# Reshaping a nanobody's interface with an HNH domain protein

The starting design was a 121-residue nanobody modelled against a bacterial HNH domain-containing protein, which it met mainly through its CDR3 loop.

Target sequence: MVDNLCPLCGRILGTVNIDRHHLIPKTFKGKEQFAIHKICHRKIHSALTERELLQSYHTWDALRGHEEIAAFIAWVAKKPPDFYTRTYTSNKKKSR

Starting nanobody: QLQLVESGGGLVQAGGSMRLSCAASGTISKYIVGWHRQAPGKQRELVARIMGAVPIYDDSVKGRFTISRDNTKNTVYLQMNSLKVEDTAVYYCAAHSFTSSVTGARSQLYWGQGTQVTVSS

Folding the sequences together gives this model.
């Protein structure tokens, strides 16, 4: 039996806290969607707009190459499959 | 169905170098690709994995092995330097696909047939 992997972070997908991501946003008629960890999905949409997803970040390789997303992947790499928190934020936005 | 063909294995003296290649029959960028190895009497273990531009290595090979990917050739490489006798194993290329709602595709794991690497003292 082959485990389902999250296409963003490569961890086992697990059974809870699962979302679906459209590589080409549904707003722009994207049809294909992939099961993904909820925390990974939130990170994609916190880092990128739907227009950016359409124009430049419509593949898994492109997403993983984004500076903010790559840092997130490294951070989440050792977390359990069903891990979720609402509080992860980039420290870049913590200026006054 | 993805096919993976390894090449580059053989006999090498300790301290030497060797480069393995894994040629894929399709677009490799759709997969997480890695190298595993199995020494006699041991379980198969992950050696290195590449996810886009992000490599991940087992601690036993860090600093000595480098995984890389050429998307235009649909090929993944493992450059092995400073080889040790304990690196002797059959090396396997593996690729993971992902579950997609449109295609109905389930996550799949594809393996190559393996290539023998033997490091002599």
């Amino acid at each position: 039996m082959v485990d389902n992997l999250c296409p963003l972070c490569g961890r086992i997908l697990g059974t809870v806290n699962i979302d679906r991501h459209h590589l080409i946003p549904k707003t722009f008629k994207g049809k294909e969607q992939f099961a993904i960890h909820k925390i990974c999905h939130r990170k994609i949409h916190s880092a990128l707009t739907e227009r950016e997803l359409l124009q430049s970040y419509h593949t898994w390789d492109a997403l993983r190459g984004h500076e903010e997303i790559a840092a997130f992947i490294a951070w989440v790499a050792k977390k359990p499959p069903d891990f979720y928190t609402r509080t992860y934020t980039s420290n870049k936005k913590k200026s006054r | 169905q993805l096919q993976l063909v390894e090449s580059g294995g053989g006999l090498v003296q300790a301290g030497g170098s060797m480069r393995l290649s894994c040629a894929a029959s399709g677009t490799i960028s759709k997969y997480i690709v890695g190298w595993h190895r199995q020494a006699p009497g041991k379980q198969r273990e992950l050696v290195a994995r590449i996810m886009g531009a992000v490599p991940i290595y087992d601690d036993s090979v860090k600093g000595r092995f480098t995984i890389s990917r050429d998307n235009t050739k649909n090929t993944v490489y493992l450059q092995m330097n400073s080889l040790k006798v304990e690196d002797t194993a059959v090396y396997y290329c593996a690729a993971h696909s992902f579950t997609s709602s449109v295609t109905g595709a389930r996550s799949q794991l594809y393996w190559g047939q393996g290539t023998q690497v033997t490091v002599s003292s």

All structures and outcomes here came from computer prediction, and none was measured in an experiment. Numbering runs sequentially along each chain and follows no antibody scheme.

In CDR3, H96, F98, T99, S107 and L109 lay along the target's N-terminal stretch from V2 to P7, while S100, S101 and V102 met target residues K31 to F34. M51 in CDR2 rested on target C9 and R64, and framework R69 formed a salt bridge with target D61. This design served as the first lead, and every substitution below was in the nanobody.

## The target's N-terminus and the W60–R64 helix

With G52→K and S107→F, binding was expected to fall far below that of the starting design. G52 in CDR2 had grazed target D61 and R64, and S107 had rested against target N4. The mutant could not be placed reliably, so crowding by the larger side chains was only a possible explanation.

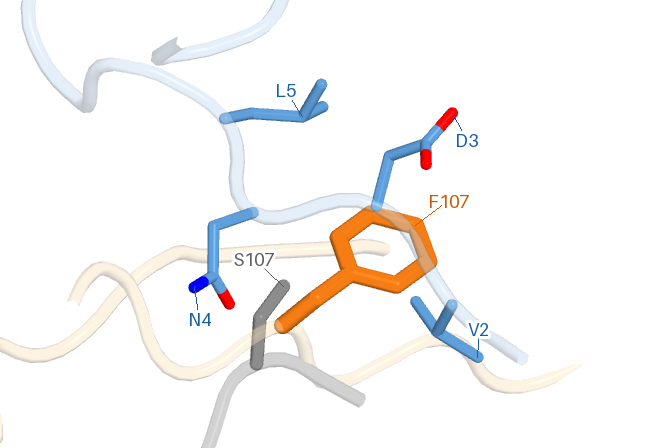
S107→F, overlaid on the earlier pose near target V2, D3, N4 and L5, with the old side chain gray, the new one orange and target residues blue. Throughout, dashed lines are the polar contacts of just the one model drawn; a bond that most other predictions lack is treated as absent in the text.

K30→D with A105→S seemed to enhance predicted affinity greatly. Neither original residue had held a steady contact. In CDR1, D30 now hydrogen-bonded to the backbone of target W60 and D61, leaned on W60, and used its own backbone to bond with target R64. In CDR3, S105 lay against target F34 and bonded to the backbone of A35.

Aspartate often accepts hydrogen bonds from exposed amides at the start of a helix, which may explain its fit, although neither substitution was tested alone. Nanobody S29, I32 and M51 also gained contacts with target D61, P7 and G10, respectively, while the R69 salt bridge and hydrogen bonds from S100 and S101 were lost. This mutant became the current lead.

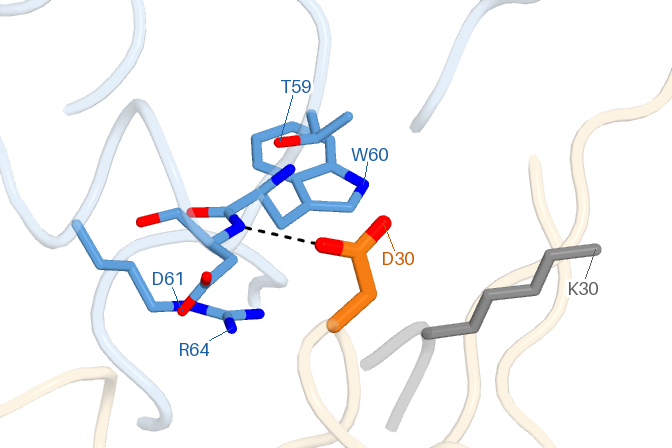
K30→D beside target T59, W60, D61 and R64.

Once R49→L and T103→V were made, the nanobody was predicted to grip far more loosely than the current lead. R49 in CDR2 had hydrogen-bonded to the backbone of target G10, which a leucine side chain cannot do, and T103 in CDR3 had only brushed target R20. No dependable pose emerged, and the pair was dropped.

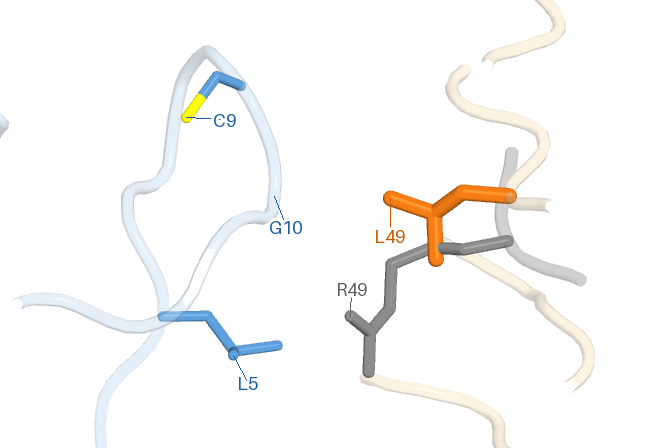
R49→L near target L5, C9 and G10.

Swapping in D30→W and T103→Y left a much weaker predicted binder. W30 lost the aspartate's hydrogen bonds and merely skimmed target D61 and R64, while Y103 found no steady partner. Nanobody S29 and M51 also lost touch with target D61 and R64, suggesting that the bulky ring unsettled the fit against this helix.

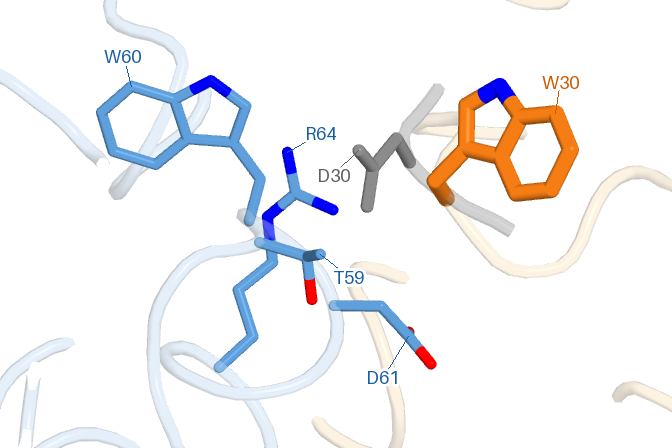
D30→W beside target T59, W60, D61 and R64.

Next came S29→N with R49→T, which sharply diminished modelled binding. S29 had sat against target D61, and R49 had reached the backbone of target G10, but the mutant's placement was uncertain. This further setback without arginine suggested that its long reach mattered, though a second substitution accompanied it each time.

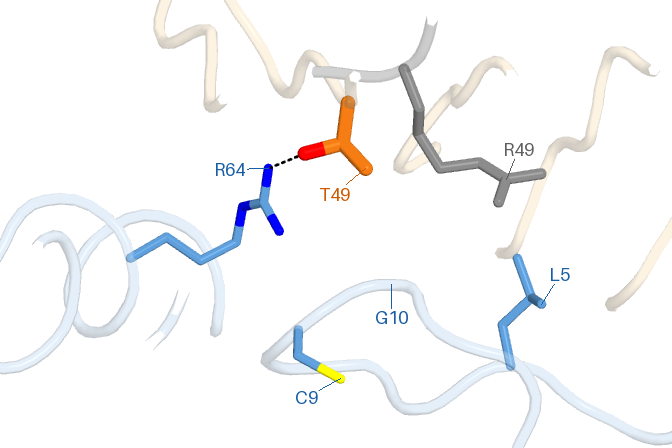
R49→T near target L5, C9, G10 and R64.

## Around target P7 and the Q33–A35 strand

The predicted affinity conferred by F98→M and S100→N trailed far behind that of the current lead. F98 had spanned target L5, P7 and F34, with S100 against target E32 and F34. A flexible methionine may have covered this hydrophobic patch less well than a flat ring, but there was no trustworthy pose to confirm it.

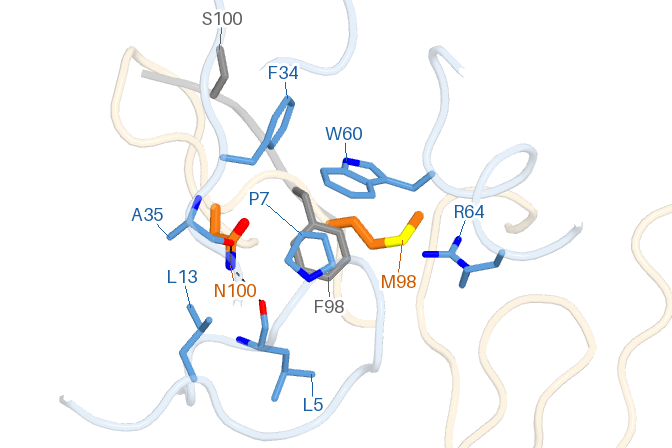
F98→M and S100→N among target residues including L5, P7, F34 and A35.

With D30→N and S100→G, binding was expected to stay about level, and the current lead was retained. N30 kept hydrogen bonds to target D61 and R64 but gave up W60, while G100 only grazed target E32 to F34. Apparently neither a negative charge at position 30 nor the serine side chain at 100 was essential.

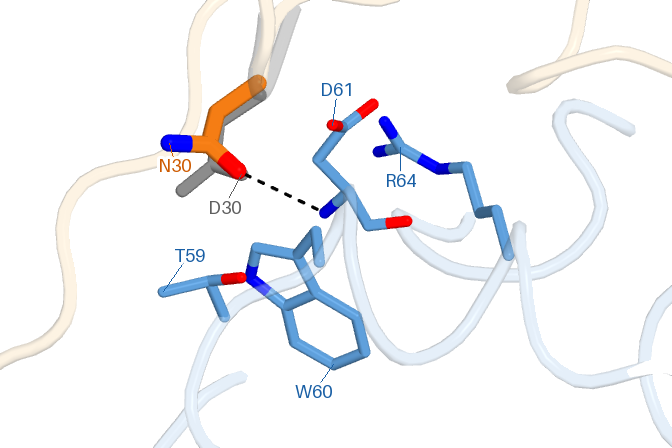
D30→N beside target T59, W60, D61 and R64.

S101→Q with S105→I seemed to leave computed affinity intact. Where S101 had scarcely reached target Q33, Q101 bonded to it backbone to backbone and rested on target A35. I105, however, lost the serine's contacts with target F34 and A35. Gains and losses along the strand may have cancelled, and neither substitution was kept.

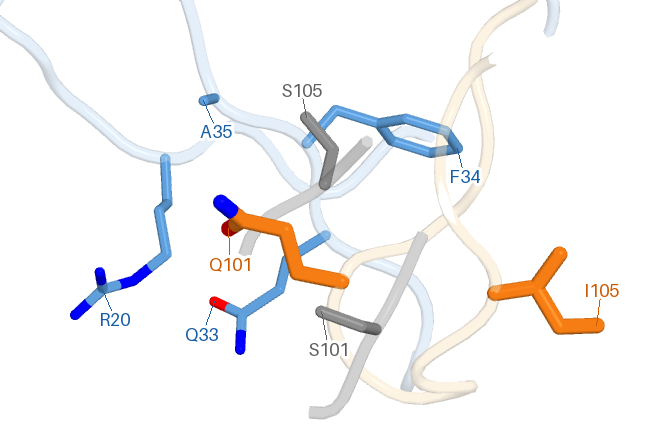
S101→Q and S105→I near target R20, Q33, F34 and A35.

Once I32→V and G104→N were made, the modelled grip became far looser than the current lead's. I32 in CDR1 had touched target P7, whereas the shorter valine met L5. G104 had lain lightly against target R20 and Q33, and asparagine held no steady contact. Nanobody H96, F98 and S107 gained contacts while S29 and D30 lost some, suggesting a shift to a less favorable seating.

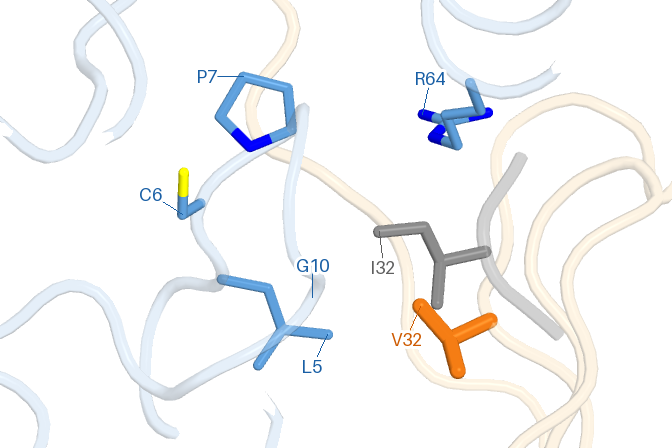
I32→V near target L5, C6, P7, G10 and R64.

Swapping in I32→L and M51→I left a predicted binder about as good as the current lead, which stayed in place. L32 rested on target R64 instead of P7. I51 preserved the methionine's contacts with target C9, R64 and I73, though not G10. Hydrophobic replacements of similar size appeared tolerable here.

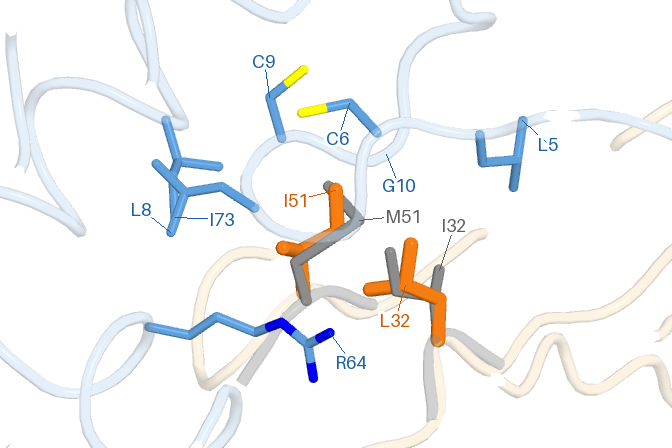
M51→I and I32→L among target residues including C9, G10, R64 and I73.

## CDR3 along target V2 to P7

The next mutant carried F98→Y and L109→H, and predicted binding was diminished. Y98 retained target P7 but lost L5 and F34, while H109 still touched target V2 as leucine had. Both substitutions brought polar groups to hydrophobic contacts, so either could have been responsible.

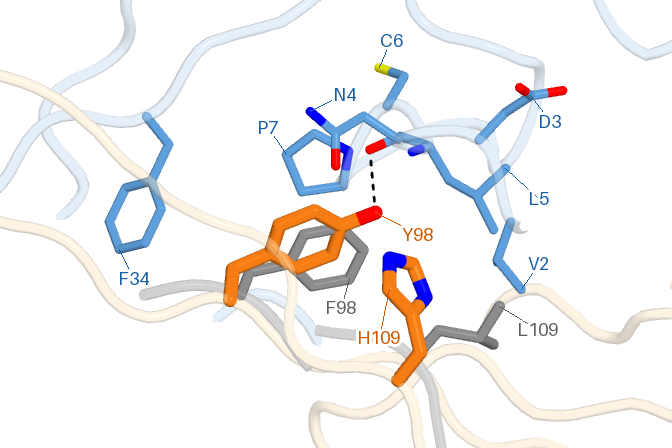
F98→Y and L109→H near target V2 to P7 and F34.

The computed affinity conferred by H96→Y and S107→T exceeded that of the current lead. H96 had lain against target D3 and L5, and tyrosine kept only L5. S107 had hydrogen-bonded to target N4, whereas threonine bonded to the backbone of L5. Nanobody M51 meanwhile lost contact with target R64. A better fit around L5 was a plausible cause, with the credit unresolved between the substitutions. Both were carried forward in the new current lead.

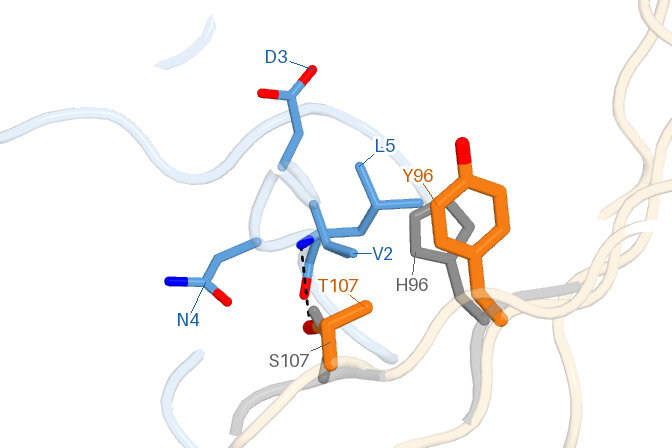
S107→T and H96→Y beside target V2, D3, N4 and L5.

## CDR2 and the later part of CDR3

With G52→Y and S105→I, binding was expected to drop steeply from the current lead. G52 had just reached target R64, and S105 had rested on target F34. The mutant had no reliable placement. Since I105 had been tolerated in another combination, and the earlier K52 mutant had also lacked a clear pose, bulk at position 52 was the likelier cause.

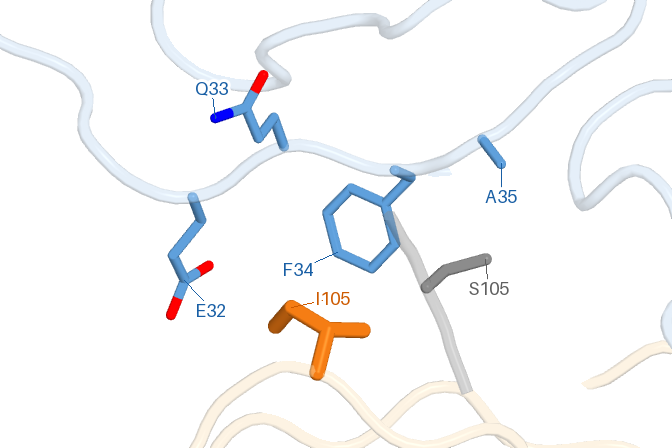
S105→I, overlaid on the earlier pose near target E32, Q33, F34 and A35.

Y96→W with L109→V seemed to leave predicted affinity about unchanged. W96 still lay on target L5 and V109 on target V2, suggesting room for a larger ring at the former site and a smaller aliphatic group at the latter. The pair was not adopted.

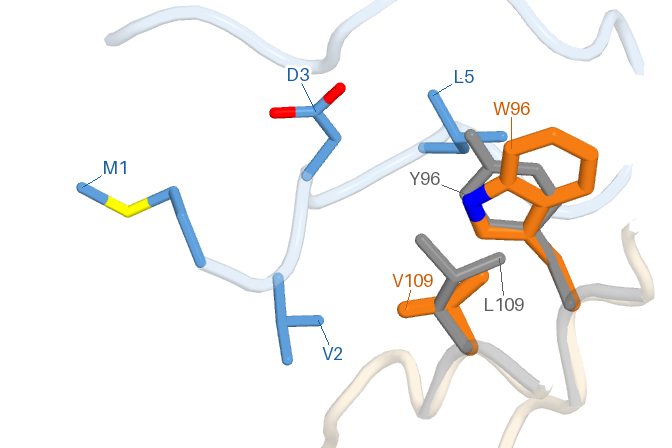
Y96→W and L109→V beside target M1, V2, D3 and L5.

Once V54→H and L109→F were made, the nanobody was predicted to hold the target much more loosely. V54 in CDR2 had nestled against target helix residues A70, I73 and A74, and histidine lost A74. F109 kept the contact with target V2. Farther away, nanobody D30 lost target W60 and sat close to the like-charged D61, so the larger side chains may have displaced the interface and introduced repulsion.

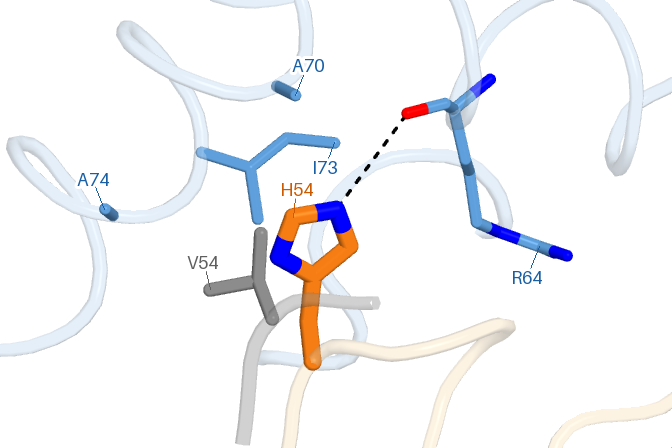
V54→H near target R64, A70, I73 and A74.

Swapping in G104→Y and T107→L left a far weaker modelled binder. G104 had skirted target R20 and the Q33–A35 strand, and T107 had bonded to the backbone of target L5. Losing glycine's flexibility or threonine's hydroxyl could have mattered, but the pose was too uncertain to tell.

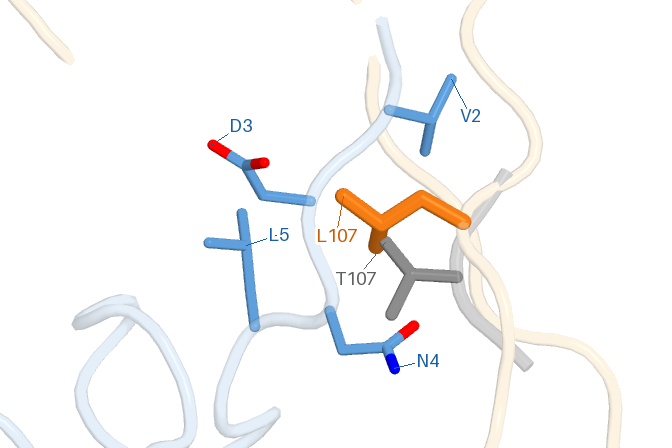
T107→L beside target V2, D3, N4 and L5.

The predicted affinity conferred by V54→Y and V102→Y trailed that of the current lead. Y54 lay farther along the target helix, trading A70 for A77 while keeping I73 and A74. Y102 lost the hydrogen bonds that valine's backbone had made to target R20 and Q33. Nanobody R49 and M51 also let go of target G10 and I73, respectively, consistent with a nudge to CDR2.

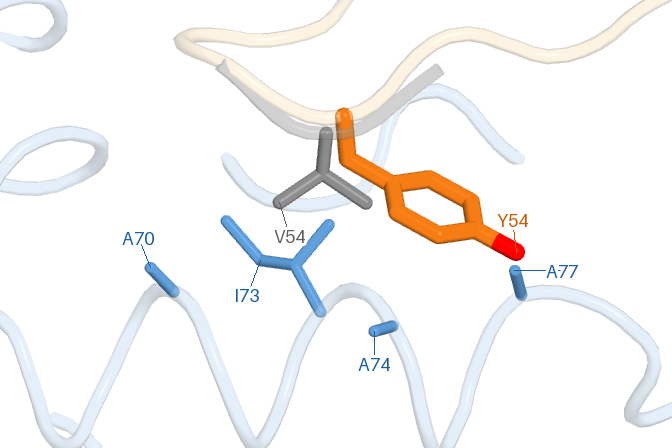
V54→Y beside target A70, I73, A74 and A77.

## The interface as a whole

The best design carried K30→D, H96→Y, A105→S and S107→T. Its interface was confidently modelled, and it was predicted to bind far better than the starting design.

Final nanobody: QLQLVESGGGLVQAGGSMRLSCAASGTISDYIVGWHRQAPGKQRELVARIMGAVPIYDDSVKGRFTISRDNTKNTVYLQMNSLKVEDTAVYYCAAYSFTSSVTGSRTQLYWGQGTQVTVSS

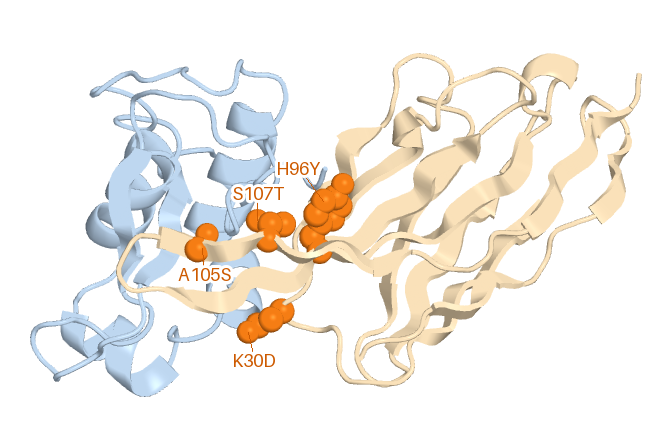
The final complex, with the target pale blue, the nanobody pale orange and side chains that differ from the start as orange spheres.

Because substitutions came in pairs, the preferences at single positions remained inferences. Against the target's W60–R64 helix, the predictions favored a compact hydrogen-bond acceptor at nanobody position 30, either aspartate or asparagine, with isoleucine or leucine at 32. In CDR2 they favored R49 reaching the backbone of target G10, methionine or isoleucine at 51, and a small valine at 54 against target A70 to A74.

In CDR3 they favored phenylalanine at 98 across target L5, P7 and F34, tyrosine or tryptophan at 96, a small hydroxyl-bearing residue at 107, and leucine or valine at 109 against target V2. Nanobody positions 100, 101 and 105 appeared more forgiving in some combinations. The predictions argued against enlarging G52 or G104, replacing R49 or F98, and placing bulky rings at 30, 54 or 107.